Tuning a minibinder against a DUF1254 domain

The target is a DUF1254 domain-containing protein from Alphaproteobacteria.

Target sequence: MIVQAGQLLNVVLQELCQTYDFDVAKKTVFGTFNTSLVALLGDSVYGSGPYPLPADYLRAEIGDVFWTLPNTGVKYPLIPIDLAEFDVAVQQAGLQNYPSFFCTDMSPNDAVQQGDTSGAPAFYIYMPPSGNYPYTIRYRSQMPDIATPESSTTVPWFPNQNYLITRLAGELMKISDDERAPRFLGEGPDGAQGILDRYLKLKDDKSNRSQSVKLDRRQFGPSFSNLPNTKLVGW

Starting binder: HHDDEIEELMEEIEELAKKAEKVIKALDDDDDDDEKKKKKNMLKLFILILLAVLIAMSDDDDDIDKYKKKVDKYFNQ

All structures here are models, and every effect on binding comes from a calculation rather than a measurement.

The first candidate makes N41L and A56Y in the binder's second helix. N41 lies against target V155, while A56 touches target L172 and hydrogen-bonds through its backbone to target R180. Predicted binding is weaker, and the starting design stays. No reliable pose emerges. Tyrosine may be too large for the alanine's space, but losing the polar N41 could also matter.

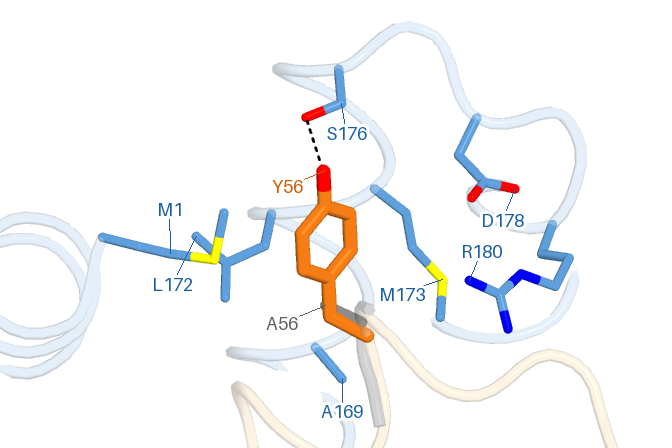
A56Y near target L172, M173 and R180, with the old side chain in gray, the new one in orange and target residues in blue. These views use one predicted model apiece and draw its polar contacts as dashes; the discussion ignores those that don't recur across predictions.

The next candidate pairs K38A with L50N in the same helix. K38 has no consistent partner, and L50 rests on target I2. Predicted binding comes out stronger, making this the best design so far. A38 now touches target T153, as does binder N41, while N50 only grazes I2. Trimming the lysine may let the helix settle closer to the target loop, though either mutation could be responsible.

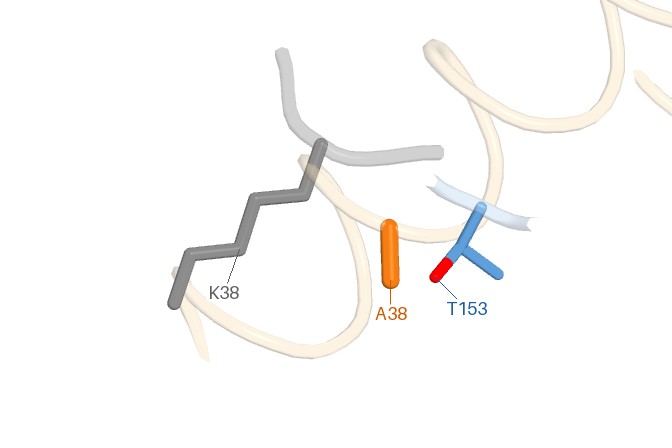
K38A beside target T153.

Then come I55T and D61N. I55, in the second helix, contacts target A169 and F184, and D61, in the third, forms a salt bridge with target R183. The pair weakens predicted binding and is dropped. The pose is too uncertain to read, but shrinking a hydrophobic contact and neutralizing a salt bridge are both plausible costs.

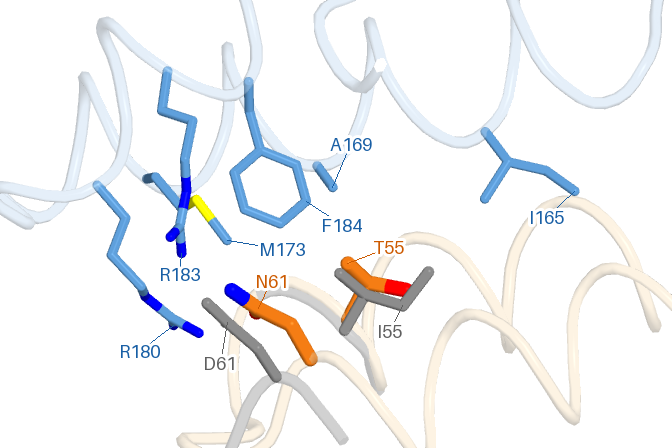
I55T and D61N with target A169, R183 and F184.

L45N and M57L both fall in the second helix. L45 sits against target loop residues P149, S152 and P156, and M57 just brushes target M1. Predicted binding is stronger, and both mutations carry forward. N45 hydrogen-bonds to the backbone of target S152 and T154 and touches V155, while L57 makes fuller contact with M1. An amide can satisfy exposed backbone groups as leucine cannot, which may explain the gain, although L57 could share the credit.

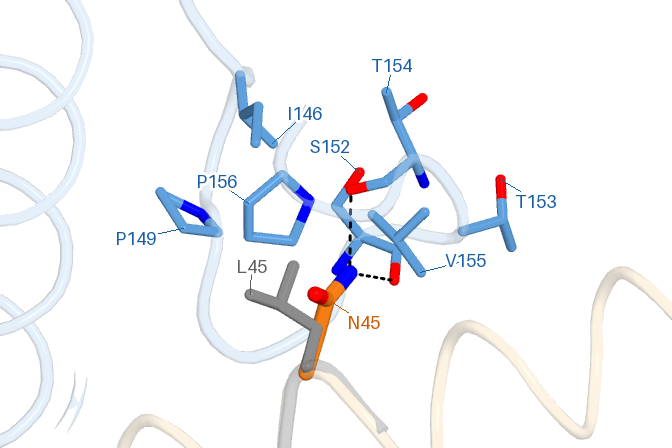
L45N along the target loop, including S152, T154 and V155.

Another candidate combines I55L and D61S, again changing the residues that meet target A169, F184 and R183. Binding is predicted to be weaker, so neither is kept. L55 retains the isoleucine's partners, but S61 has no steady contact. The missing salt bridge is the obvious suspect, though leucine's different shape may also count.

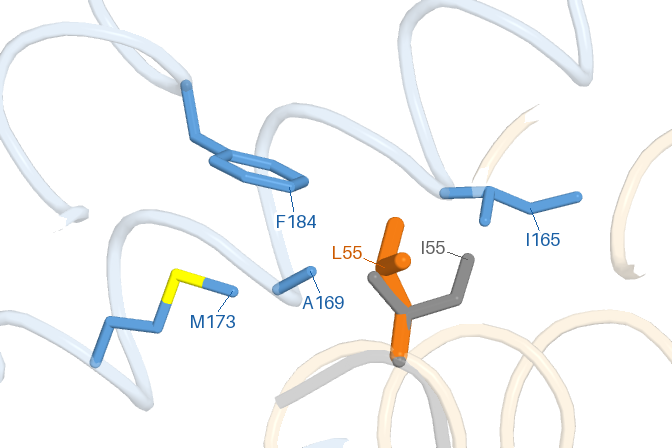
I55L among target I165, A169, M173 and F184.

On the third helix, K68N and D72Y replace a lysine that skims target N162 and T166 and an aspartate with no regular partner. The result is weaker predicted binding, and the design stays as it was. Neither new residue engages the target consistently, and the contacts offer no clear explanation.

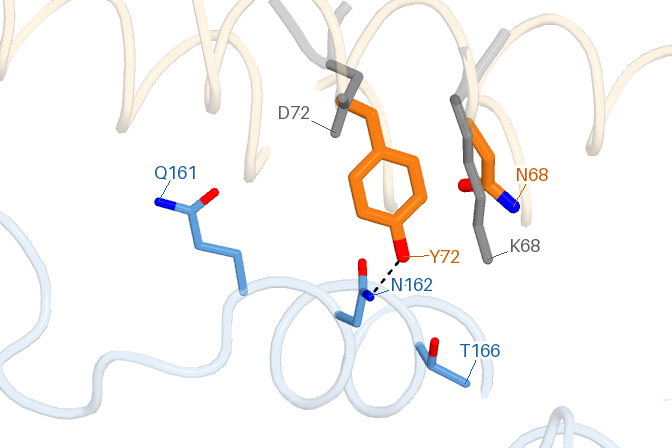
K68N and D72Y with target Q161, N162 and T166.

A52R alters a mid-helix alanine nestled against target I165 and L168. Predicted binding is far weaker, and the mutation is discarded. The model finds no dependable pose. Most likely a long, charged side chain cannot be accommodated against this hydrophobic stretch of target helix.

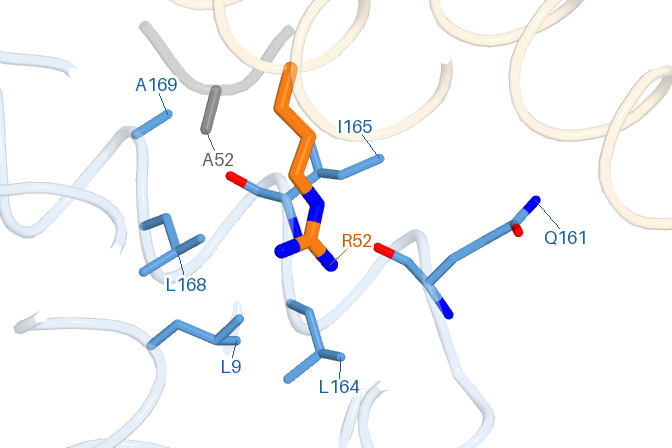
A52R laid onto the earlier design's pose, near target L164, I165 and L168.

N45T replaces the asparagine bonded to the backbone of target S152 and T154. This makes predicted binding much weaker, so N45 stays. Threonine keeps the bond to T154 and touches target P149, but loses S152, and binder A38 and N41 let go of target T153. A short hydroxyl side chain apparently cannot bridge the loop as the amide does.

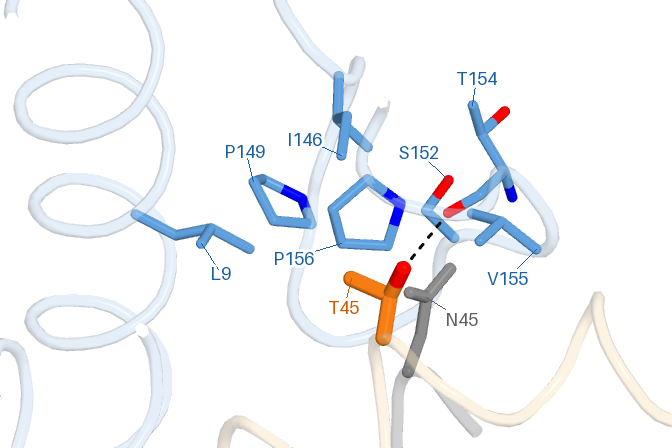
N45T with target P149, S152 and T154.

S58T sits in the loop after the binder's second helix, where the serine's backbone hydrogen-bonds to target R180. With stronger predicted binding, it becomes the best design so far. The backbone bond persists, and neighboring binder D59 gains a salt bridge to R180, though it also nears the like-charged target D178. Threonine's branched side chain may steady the loop in a shape that presents D59.

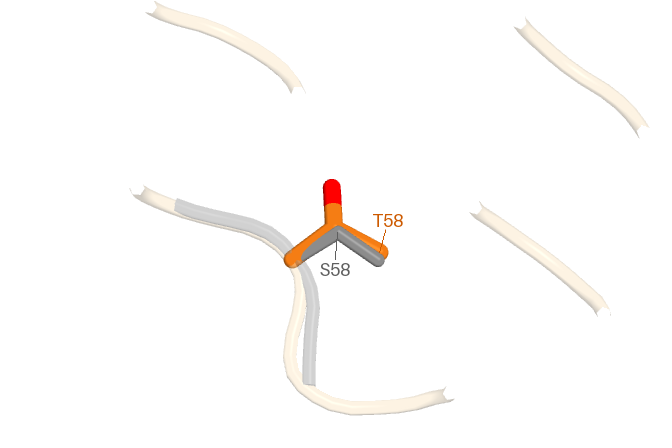
S58T, with no target residue close enough to be drawn.

T58D and F75L are tried together. T58 holds that backbone bond to target R180, and F75, in the third helix, leans on target Q161 and I165. Predicted binding is weaker, and the pair is set aside. L75 touches Q161 and adds a backbone hydrogen bond to it. D58 keeps its own backbone bond, but binder D59 loses its salt bridge, perhaps because the added charge rearranges the loop.

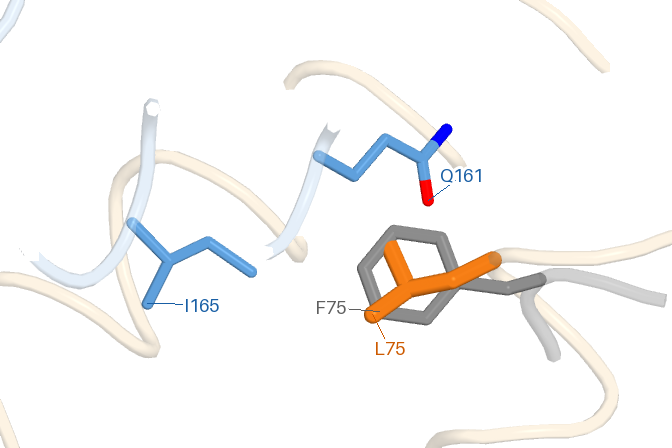
F75L, from the paired candidate, beside target Q161 and I165.

Next is F75L alone, replacing the ring that contacts target Q161 and I165. Here predicted binding is stronger, and L75 is adopted. It gives up I165 but again touches Q161 and bonds to it through the backbone, possibly because the smaller side chain allows a closer approach. This points to T58D as the liability in the previous pair.

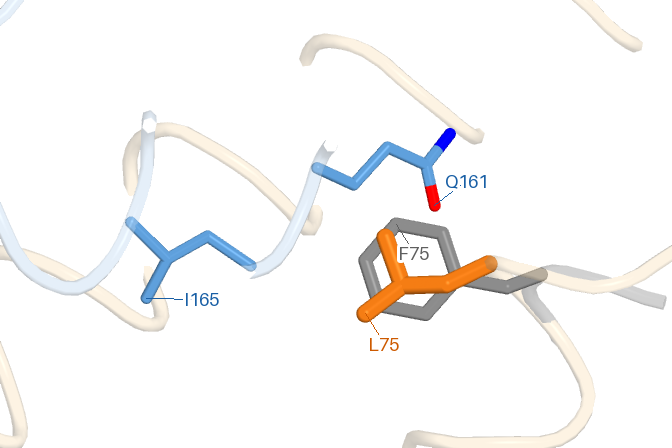
F75L on its own, beside target Q161 and I165.

M42F and L57Y put aromatic rings toward either end of the second helix, where M42 touches target S151 and T153 and L57 touches target M1. The candidate has weaker predicted binding and is not kept. F42 holds S151 but loses T153, and Y57 still meets M1. Flexible methionine may follow the loop better than a rigid ring, but the two effects are not separated.

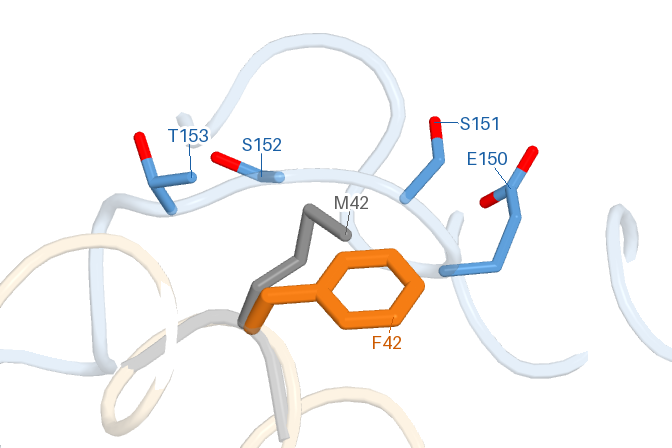
M42F near target S151 and T153.

L48H changes a leucine lying against target L9 and L164. Predicted binding turns far weaker, so leucine remains. Histidine moves over to target Q161 and I165 and hydrogen-bonds to Q161, while binder L75 loses its own bond to that residue. The new polar contact probably cannot repay the lost hydrophobic packing.

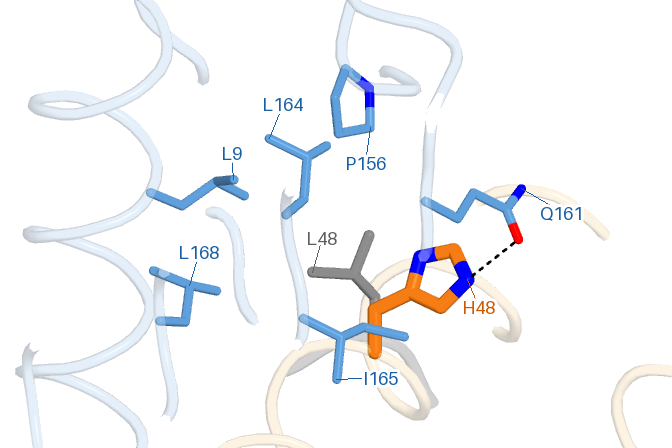
L48H among target L9, Q161, L164 and I165.

N45D swaps the amide that bonds to the backbone of target S152 and T154 for a carboxylate of similar size. Much weaker predicted binding follows, and it is rejected. D45 loses both bonds, instead hydrogen-bonding to target Q161 and touching V155 and P156, while binder A38 and N41 release target T153. Aspartate cannot donate hydrogen bonds to backbone carbonyls, which likely explains the shift.

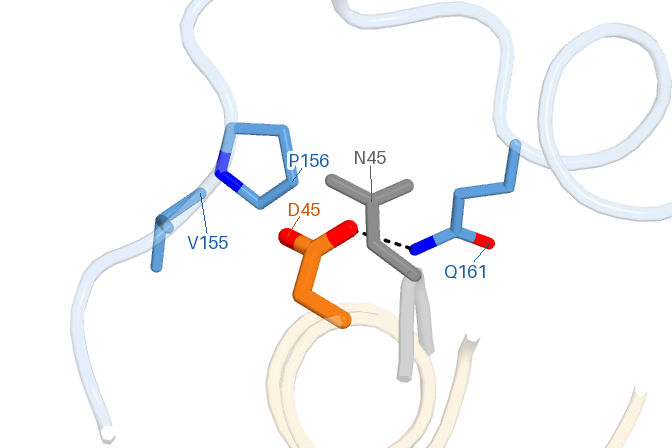
N45D near target V155, P156 and Q161, with the old binder laid onto the new pose.

A38H and A52I enlarge two alanines, one touching target T153 and the other target I165 and L168. Predicted binding is essentially unchanged, and the alanines are retained. H38 still meets T153, and I52 adds target A169, but binder L48 loses target L164 and binder I49 loses target L9. Position 52 seems to tolerate some hydrophobic bulk, with gains and losses perhaps cancelling.

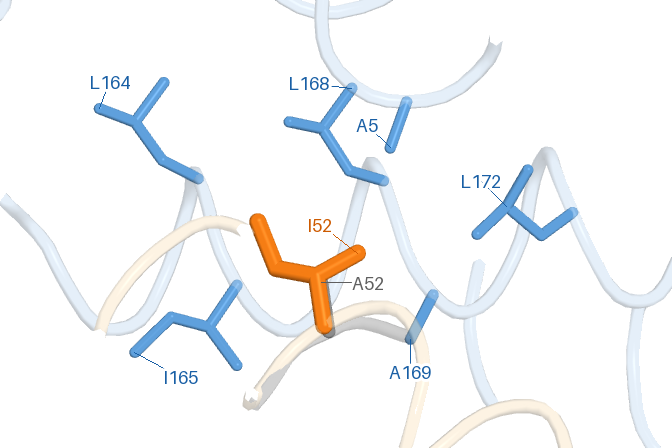
A52I against target I165, L168 and A169.

T58S restores serine at the loop position whose backbone bonds to target R180. Predicted binding gets weaker, so threonine stays. The bond survives and the contacts do not explain the difference, but the result agrees with S58T and with a role for threonine in shaping the loop.

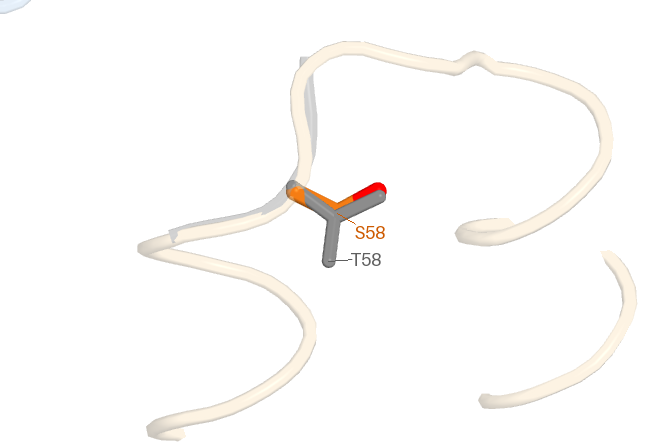
T58S, with no target residue near enough to show.

I55W comes with N76Y. I55 rests on target A169 and F184, and N76, in the binder's tail, only grazes target Q161. Predicted binding is far weaker, and neither is carried forward. W55 keeps its partners and adds target I165, while Y76 lies against Q161 and binder L75 loses its hold there. Either large ring could be crowding the interface.

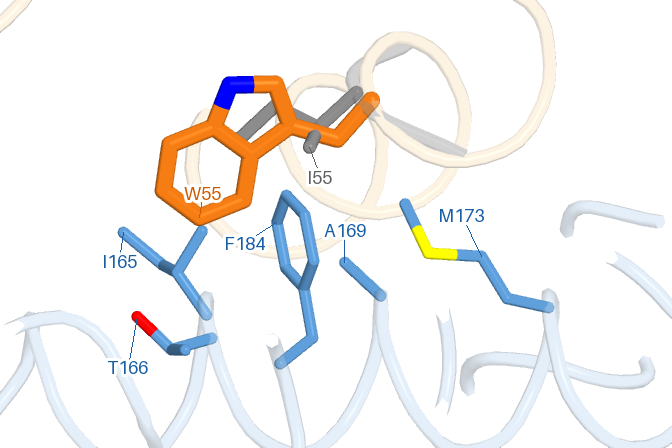
I55W with target I165, A169 and F184.

The best design overall carries K38A, L45N, L50N, M57L, S58T and F75L. Its predicted binding is far stronger than the starting design's, and its interface is modelled with confidence.

Final binder: HHDDEIEELMEEIEELAKKAEKVIKALDDDDDDDEKKAKKNMLKNFILINLAVLIALTDDDDDIDKYKKKVDKYLNQ

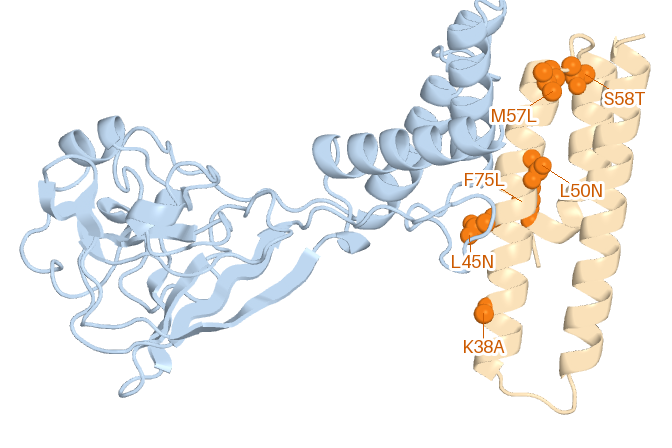
The final complex, with the target in pale blue, the binder in pale orange and the side chains that differ from the start as orange spheres.

The predictions favor a binder helix that is polar where it meets the target's S152 to V155 loop and hydrophobic where it meets the target's helices. At the loop, binder N45 and N41 hydrogen-bond to backbone, supported by A38 and M42. Position 45 has the clearest preference, since neither threonine nor aspartate substitutes for its amide. Along the helices, the models favor aliphatic side chains: binder L48 on target L9 and L164, A52 on target I165 and L168, and I55 on target A169 and F184. Binder I49, L51, V53, A56 and L57 complete that face.

At the edges, the predictions favor threonine at binder position 58, acidic D59 and D61 facing target R180 and R183, and leucine at 75 beside target Q161. They argue against histidine at 48, arginine at 52, and serine or aspartate at 58. Every candidate that adds phenylalanine, tyrosine or tryptophan, or removes D61, also has weaker predicted binding, but those mutations all come in pairs, so that warning is less certain.